# Designing an antibody Fv against a Pedobacter DUF2147 protein

The target is a DUF2147 domain-containing protein from an unclassified Pedobacter.

Target sequence: MKAFVICFIILTTSTYSAFSQKEDAILGKWISSRETEKIEIYKKDNKFFGKLIWLKDSVDNDQKPLKDIHNPDGSLKGRSLIGIDILKNLSYGRRNIWRGGTSYDTKSGRSYNCQVALPDSSSLNVRKFFGLAIMGRTENWKRLSD

Starting Fv, numbered sequentially along each chain: VH: QVQLQESGPGLVKPSETLSLTCTVSGGSISSGNYLWGWIRQPPGKGLEWIGSIYRTGTTFYNPSLKSRVTISVDTSKNQFSLKMNSMTAADTAVYYCARQNIFTILGPDSEPTLAFDYWGQGTLVTVSS VL: QSALTQPPSVSGAPGQRVAISCTGSSANNLALEYVHWYQQLPRTAPKLLIYGDSNRPSGVPDRFSGSQSGTSASLVITGLQPEDEADYFCQSYSLFTNTSVFGTGTKVTVL

Backbone model:
Amino acid sequence: MKAFVICFIILTTSTYSAFSQKEDAILGKWISSRETEKIEIYKKDNKFFGKLIWLKDSVDNDQKPLKDIHNPDGSLKGRSLIGIDILKNLSYGRRNIWRGGTSYDTKSGRSYNCQVALPDSSSLNVRKFFGLAIMGRTENWKRLSD
Amino acid sequence: QVQLQESGPGLVKPSETLSLTCTVSGGSISSGNYLWGWIRQPPGKGLEWIGSIYRTGTTFYNPSLKSRVTISVDTSKNQFSLKMNSMTAADTAVYYCARQNIFTILGPDSEPTLAFDYWGQGTLVTVSS
Amino acid sequence: QSALTQPPSVSGAPGQRVAISCTGSSANNLALEYVHWYQQLPRTAPKLLIYGDSNRPSGVPDRFSGSQSGTSASLVITGLQPEDEADYFCQSYSLFTNTSVFGTGTKVTVL
């Protein structure tokens, strides 16, 4: 009986197809306009979350991973910053806007109301506000390839 | 009934600073959640938003004009003002002050939008030597 | 900074229907923003006609209507009357940039 040698080259490329639903358009990886943070936006229970996946300055003065030391919940202060959700509970409305969520600022330990818009496929506007939305601030994030 | 009236010089020399004041009557700048805006219209042309101010002094500016515009508010006089530096002939226009109302659009979006619901009569400012 | 694009002029006979389009630029995505409309009669200040795409302030006749679809907004005047002869401007507001942008304006002529 002949032995067939099948050489399988398994090309494991994670290619993401174009999103089929409007609400899923914000999924993926994004970098802040100052290029100091990267997040991954993911979907859970029909809500959208942004997980902190990278920091430009990822260690403290002792070369240890940055911790969530400013968190108002003392039981959370010991957790690593990498891996926490900084965007939470965003819901798709219409007009490529996700609303009703919160944004956690790791430097102040404060949480803000949050709205997110996708003006085009590669730009993400993240608006943080307390009280009146018109008094908030908007930061533009850029989509990371792949 | 809220009324707005512009006042200031109608003629400004090139490179000088325009200074306009809007006096509000029939309502108070210090109450409610309104912004107070300046809009201009060159003769025979369209409208251009210059900027707006909230009663606390927080300002919002047209990015293309921001470097030379200052808007201020004096709630004790029920007035707000425009200063625009480095005037040129291209700045010749009718200048309006207006109240910028915060509308909440009900529905799935339920978010605010801003539109100008009361306007002054406008004042022509000519930039000429 | 880019104005919203409107046709320079439209015309109609009394009783007819006219429509005015308003389209965004690369800097002003109307798919994300509410659109407002103003009427400016000759030698007068603008007057708010429509807000939030389609809402009429008190005192505005129901022959004025607004709509928004995709990247474009529209003002429709039915039953055109001589007093409707005026300039009409659209305006968008962006919460994300806190900016207001006006359209180029449309002159409506009643024939």
């Amino acid at each position: 009986m002949k032995a067939f040698v099948i050489c399988f080259i398994i090309l494991t490329t994670s290619t993401y197809s174009a999103f089929s639903q409007k609400e899923d358009a914000i999924l993926g990886k994004w970098i802040s306009s100052r290029e100091t943070e990267k997040i991954e936006i993911y979907k859970k229970d029909n809500k959208f979350f942004g997980k902190l996946i990278w920091l430009k300055d990822s260690v403290d003065n002792d070369q240890k991973p940055l911790k969530d030391i400013h968190n108002p919940d003392g039981s959370l202060k010991g957790r690593s910053l990498i891996g926490i959700d900084i965007l939470k509970n965003l819901s798709y409305g219409r007009r490529n806007i996700w609303r009703g969520g919160t944004s956690y600022d790791t430097k102040s330990g404060r949480s803000y109301n949050c709205q997110v818009a996708l003006p085009d496929s590669s730009s993400l506007n993240v608006r943080k506000f307390f009280g009146l939305a018109i008094m908030g601030r908007t930061e533009n994030w850029k989509r990371l390839s792949d | 009934q809220v009324q707005l009236q512009e006042s200031g010089p109608g003629l400004v020399k090139p490179s000088e600073t325009l200074s306009l004041t809007c006096t509000v009557s029939g309502g108070s700048i210090s109450s409610g959640n309104y912004l107070w805006g300046w809009i201009r219209q060159p003769p025979g042309k369209g409208l251009e938003w210059i900027g707006s101010i909230y009663r606390t002094g927080t300002t919002f500016y047209n990015p293309s004009l921001k470097s030379r515009v200052t808007i201020s508010v004096d709630t004790s006089k029920n007035q707000f003002s425009l200063k625009m530096n480095s005037m040129t002939a291209a700045d010749t226009a009718v200048y309006y002050c207006a109240r910028q109302n915060i509308f909440t659009i009900l529905g799935p979006d339920s978010e605010p939008t801003l539109a100008f619901d009361y306007w002054g009569q406008g004042t022509l400012v000519t930039v000429s030597s | 900074q880019s104005a919203l694009t409107q046709p320079p002029s439209v015309s109609g006979a009394p009783g007819q229907r006219v429509a005015i389009s308003c389209t965004g630029s690369s800097a002003n995505n109307l798919a994300l923003e509410y659109v407002h409309w103003y009427q400016q009669l000759p030698r007068t200040a603008p007057k708010l006609l429509i807000y939030g795409d389609s809402n009429r302030p008190s005192g505005v006749p129901d022959r004025f209507s607004g709509s928004q679809s995709g990247t474009s907004a529209s003002l429709v005047i039915t039953g055109l009357q001589p007093e409707d002869e005026a300039d009409y401007f659209c305006q968008s507001y962006s919460l994300f940039t806190n900016t207001s942008v006006f359209g180029t304006g449309t002159k409506v002529t009643v024939l």

All structures and binding effects described here are computed rather than measured.

## The CDR-L3 loop

The first variant carries light-chain L95T, and the modelled interaction gets much weaker. In the parent sequence, L95 lies against target R127, A133 and I134, and its backbone hydrogen-bonds to R127. The variant cannot be placed reliably, so its contacts are unknown, but the shorter, more polar threonine probably covers this largely nonpolar patch poorly.

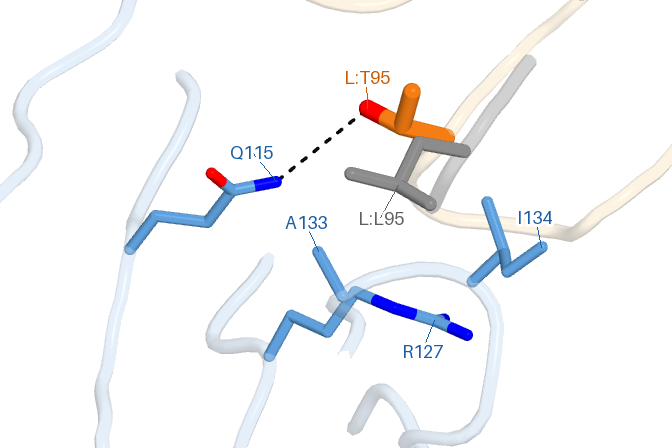
Light-chain L95T beside target Q115, R127, A133 and I134, with the old side chain gray, the new one orange and target residues blue. Only one of the repeated predictions is pictured each time, with dashes for its possible hydrogen bonds; some don't hold up in repeat predictions, and the text doesn't count them.

Light-chain Y93H leaves the prediction about level. The tyrosine only grazes target I134, and histidine makes no consistent contact. Heavy-chain L114 gains packing on I134 while light-chain L95 loses some on R127 and A133, changes that may offset each other. The parent sequence is kept.

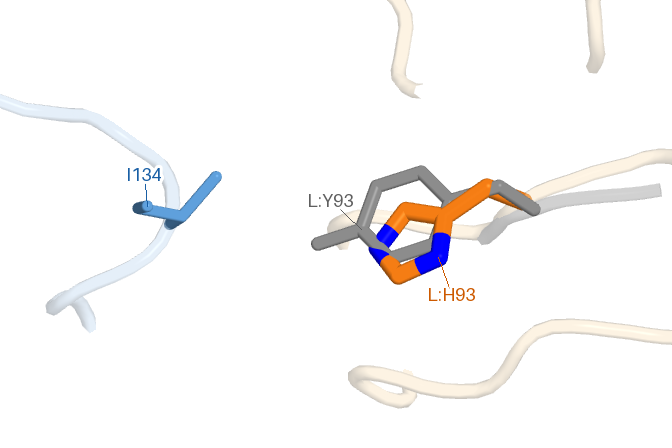
Light-chain Y93H near target I134.

Heavy-chain D109E together with light-chain Y34W/L95Y/F96S comes out behind in the prediction, with no dependable pose. In the parent sequence, heavy-chain D109 forms salt bridges with target R94 and R99, and light-chain Y34 rests on target R95. Light-chain F96 spreads across target I97, Q115, V116, A117, N125, R127 and T138. Serine could hardly fill that space, although the four edits cannot be judged separately.

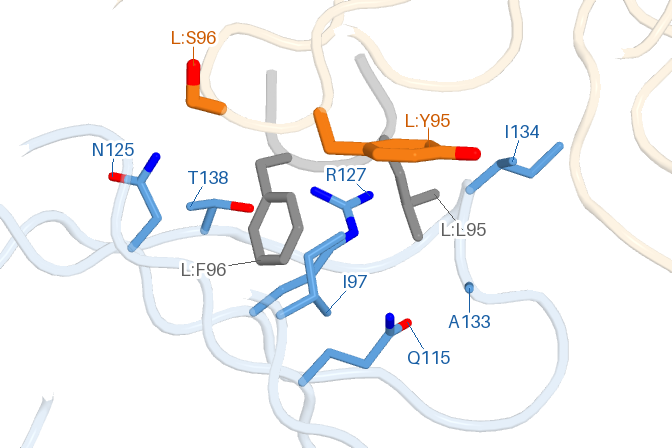
Light-chain L95Y/F96S, laid onto the parent pose, with target I97, Q115, N125, R127, A133, I134 and T138.

## CDR-L1 and the other loops

With heavy-chain P112D and light-chain A31E/E33S/Y34P, the modelled interaction gets stronger, and this variant becomes the parent sequence. Light-chain A31 only brushes target R95, whereas the longer, charged E31 forms a salt bridge with target K22 and a hydrogen bond to N96. Light-chain S33 gives up a backbone hydrogen bond to R95, while P34 packs on R95 as the tyrosine did.

Heavy-chain D112 loses the proline's faint touch on target A133, but neighbouring E111 gains a salt bridge with target R94 and packing on R95. Better pairing of acidic side chains with this basic surface is a plausible explanation, though no single edit can take the credit.

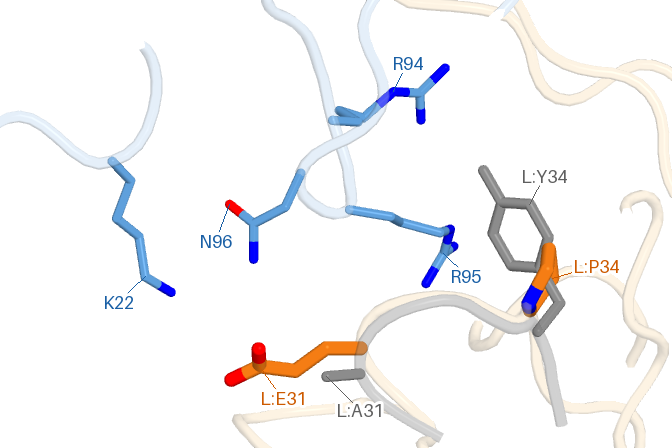
Light-chain A31E/Y34P with target K22, R94, R95 and N96.

The variant combining heavy-chain T58Y/L114I with light-chain S33N/F96M falls far behind in the prediction and is dropped. In the parent sequence, heavy-chain T58 and L114 contact target M135 and I134, respectively, while light-chain S33 skims target R95. Methionine at light-chain 96 remains hydrophobic but lacks the broad, flat face of phenylalanine. That may matter, but without a trustworthy pose the cause stays open.

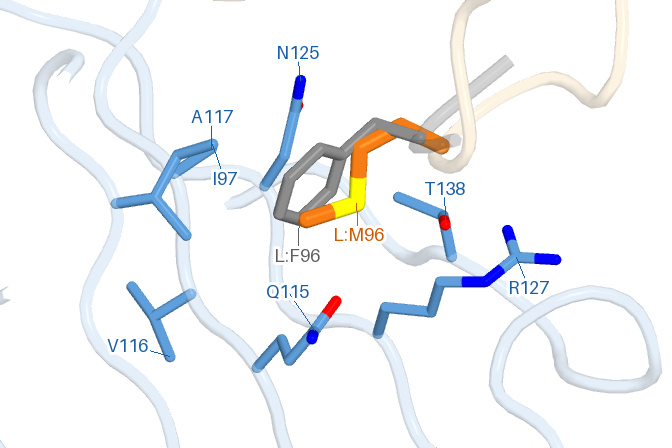
Light-chain F96M among target I97, Q115, V116, A117, N125, R127 and T138.

Heavy-chain Y34S, in CDR-H1, makes essentially no difference to the modelled interaction and is not retained. Neither side chain consistently reaches the target, which probably explains why removing the ring is tolerated. Heavy-chain D109 loses its salt bridge with target R94 at no evident cost.

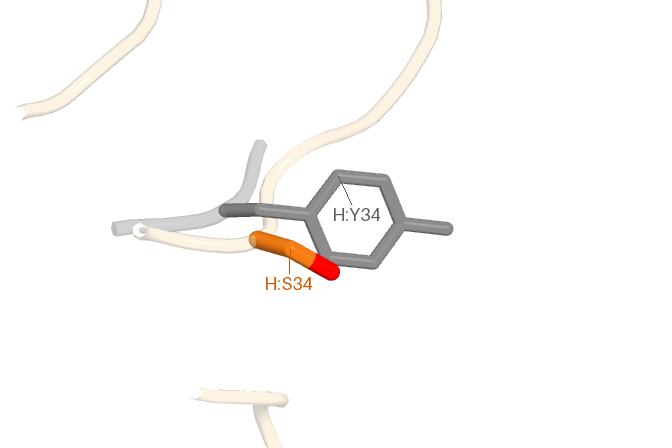
Heavy-chain Y34S, with no target residue close enough to be drawn.

Light-chain D53S/L95F weakens the modelled interaction, so the parent sequence stands. At light-chain 53, in CDR-L2, a salt bridge with target R95 becomes a hydrogen bond from a neutral serine. Light-chain F95 keeps the backbone hydrogen bond to target R127 and the contacts with A133 and I134, but no longer packs on R127. Either the missing charge or the ring's different fit could be responsible.

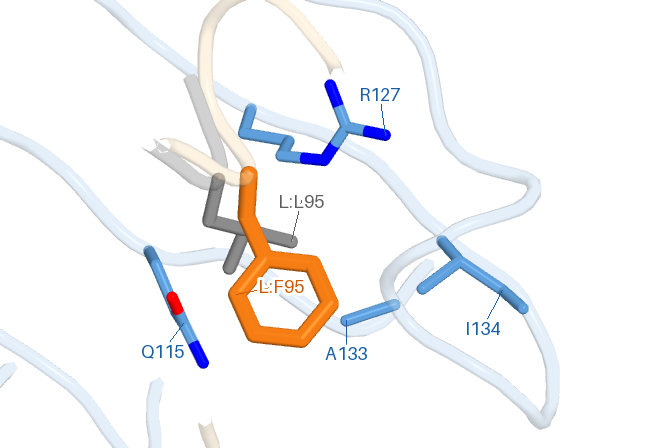
Light-chain L95F with target Q115, R127, A133 and I134.

## CDR-H2 and the target's backbone

Heavy-chain F60R/L106G comes out ahead in the prediction, and both edits are carried forward. Heavy-chain F60 makes only glancing contact with target I134, whereas R60 hydrogen-bonds to its backbone. Arginine's long reach and hydrogen-bond donors may suit this exposed backbone well enough to offset the nearby positive charge of target R127.

Heavy-chain 106, in CDR-H3, stays at the edge of target R94 as either residue. Elsewhere, heavy-chain D112 gains contact with I134, while heavy-chain T58 leaves M135 and light-chain E31 loses its salt bridge with K22. The share of each edit is unresolved.

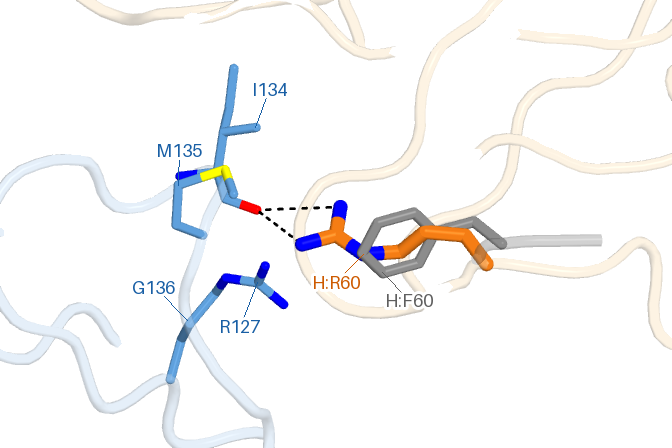
Heavy-chain F60R with target R127, I134, M135 and G136.

After heavy-chain T56G, the modelled interaction is about as strong as before. This CDR-H2 position has no lasting target contact with or without its side chain, and the loss of packing between heavy-chain N33 and target L132 appears to matter little. The parent sequence keeps threonine.

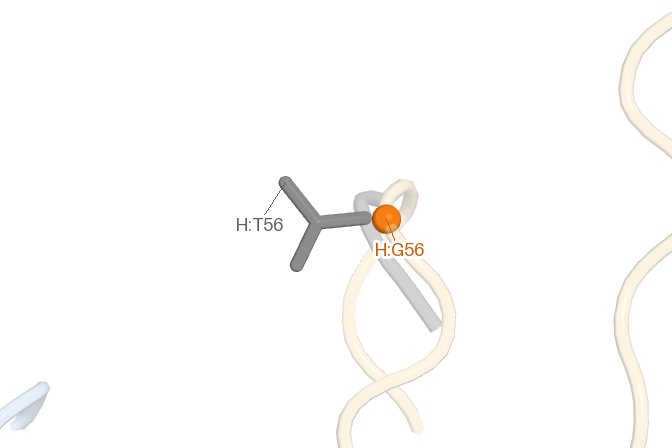
Heavy-chain T56G, with no target residue near enough to show.

Light-chain L32Q strengthens the modelled interaction and enters the parent sequence. The CDR-L1 leucine sits loosely beside target R95, N96, I97, L118 and P119. Glutamine's amide forms a hydrogen bond to the backbone of L118, which a leucine side chain cannot do, and light-chain E31 regains its salt bridge with K22. Since this is a lone edit, it suggests that the site prefers a specific polar partner to loose hydrophobic contact.

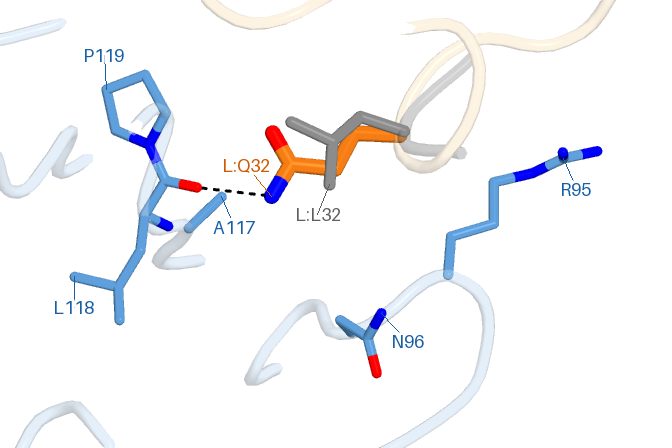
Light-chain L32Q with target R95, N96, A117, L118 and P119.

## CDR-H3 and the target's arginines

Heavy-chain D109E/S110E comes out neither ahead nor behind in the prediction and is set aside. Heavy-chain E109 keeps a hydrogen bond to the backbone of target R94 but lacks the aspartate's salt bridge with R99. E110 makes no stable contact, where serine lightly touches both arginines. Extra negative charge seems to offer little unless it is positioned to pair with the target.

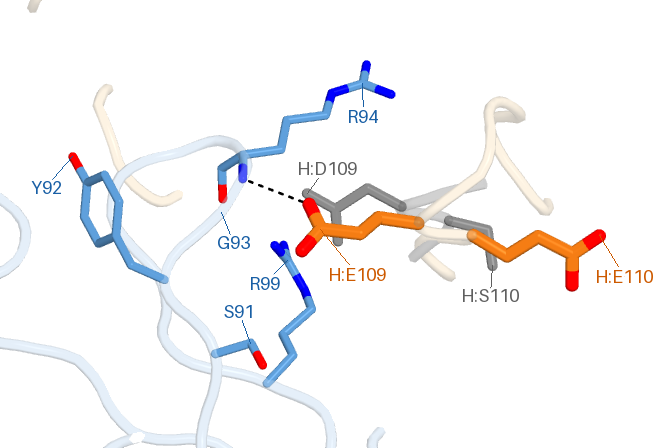
Heavy-chain D109E/S110E with target S91, Y92, G93, R94 and R99.

With heavy-chain D109W/E111Y, the modelled interaction becomes far weaker. In the parent sequence, D109 pairs with target R99, and E111 forms salt bridges with R94, R95 and R99. The tryptophan instead lies against target G93 and R94, while the tyrosine packs on and hydrogen-bonds to R95. The rings still make contact, but all these salt bridges are gone. Because the previous variant tolerates losing the bridge at heavy-chain 109, E111 may be the more important acid, although the added bulk could also hurt.

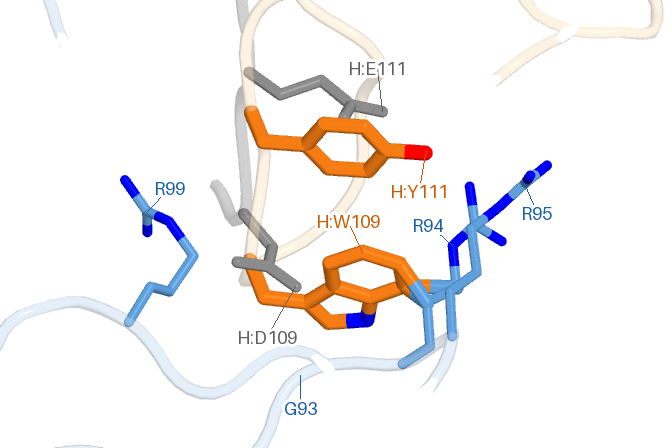
Heavy-chain D109W/E111Y with target G93, R94, R95 and R99.

Heavy-chain G106R moves ahead in the prediction and is adopted into the parent sequence. Arginine, like glycine, has only marginal contact with target R94, and heavy-chain I105 loses a backbone hydrogen bond to that residue. The contacts do not explain the gain.

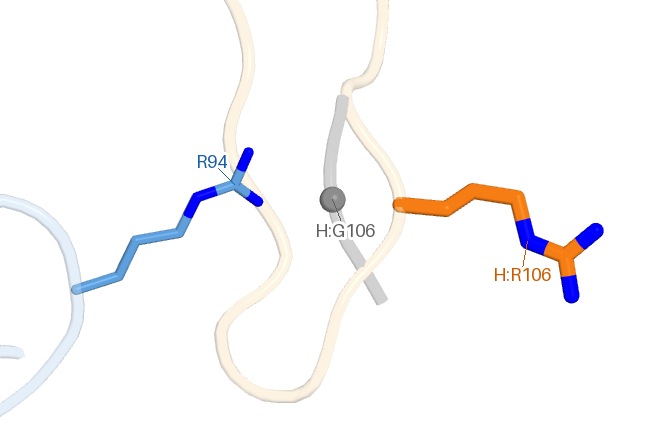
Heavy-chain G106R near target R94.

## Around target R127 and I134

Heavy-chain N33L/R60L/L114V with light-chain F96Y makes the modelled interaction much weaker and is discarded. Heavy-chain L33 loses the asparagine's slight contact with target L132 and M135. L60 cannot reproduce the arginine's hydrogen bond to the I134 backbone, while V114 still packs on I134.

Light-chain Y96 gains a hydrogen bond to target Q115 but loses packing on I97, Q115 and V116, along with the backbone hydrogen bond to T138. Its hydroxyl may unseat the ring, though the heavy-chain edits could contribute as well.

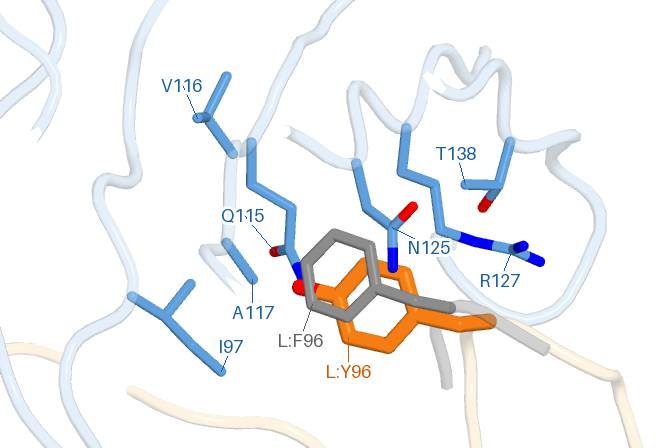
Light-chain F96Y with target I97, Q115, V116, A117, N125, R127 and T138.

Heavy-chain L114Q paired with light-chain L95F lands far behind in the prediction. Heavy-chain L114 packs on target I134, which the polar glutamine scarcely reaches. Light-chain F95 retains the backbone hydrogen bond to R127 and packs on Q115, R127 and A133, but leaves I134. Heavy-chain D112 also loses contact with I134, so reduced cover of this hydrophobic side chain is a likely cause.

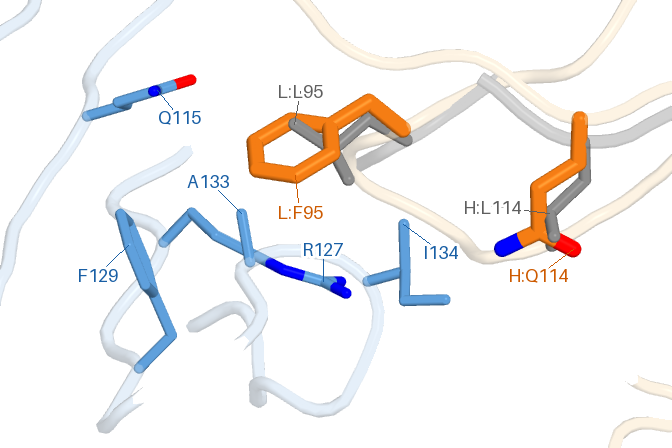
Light-chain L95F and heavy-chain L114Q with target Q115, R127, F129, A133 and I134.

## The interface as a whole

The best design is the parent sequence established by heavy-chain G106R. Relative to the start, it carries heavy-chain F60R/L106R/P112D and light-chain A31E/L32Q/E33S/Y34P. It comes out far ahead in the prediction, with a confidently modelled interface.

Its sequence is: VH: QVQLQESGPGLVKPSETLSLTCTVSGGSISSGNYLWGWIRQPPGKGLEWIGSIYRTGTTRYNPSLKSRVTISVDTSKNQFSLKMNSMTAADTAVYYCARQNIFTIRGPDSEDTLAFDYWGQGTLVTVSS VL: QSALTQPPSVSGAPGQRVAISCTGSSANNLEQSPVHWYQQLPRTAPKLLIYGDSNRPSGVPDRFSGSQSGTSASLVITGLQPEDEADYFCQSYSLFTNTSVFGTGTKVTVL

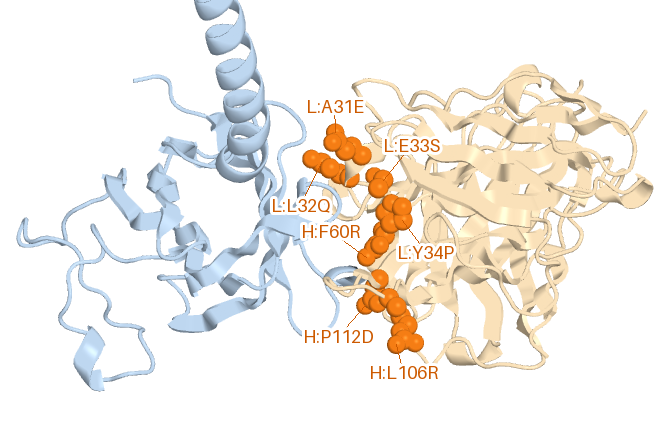
The whole final complex, with the target pale blue, the binder pale orange and side chains that differ from the start as orange spheres.

The predictions favor a well-fitted hydrophobic centre. Light-chain F96 covers the strand surface around target I97, A117 and T138, light-chain L95 and heavy-chain L114 close around target I134, and heavy-chain Y54 rests on M135. Every variant altering one of the first three comes out behind in the prediction, although only light-chain L95T is tested alone.

Beside that centre, the predictions favor acids facing target R94, R95 and R99, supplied by heavy-chain D109 and E111 and light-chain D53. They also favor hydrogen-bonding side chains at the rim: light-chain Q32 for the target L118 backbone and, less certainly, heavy-chain R60 for the I134 backbone and light-chain E31 for N96. Arginine is preferred to glycine at heavy-chain 106 for reasons that remain unclear.

On this computed evidence, the changes to avoid are shrinking, enlarging or adding polarity to the central hydrophobic residues, and replacing the CDR-H3 acid pair with aromatic rings.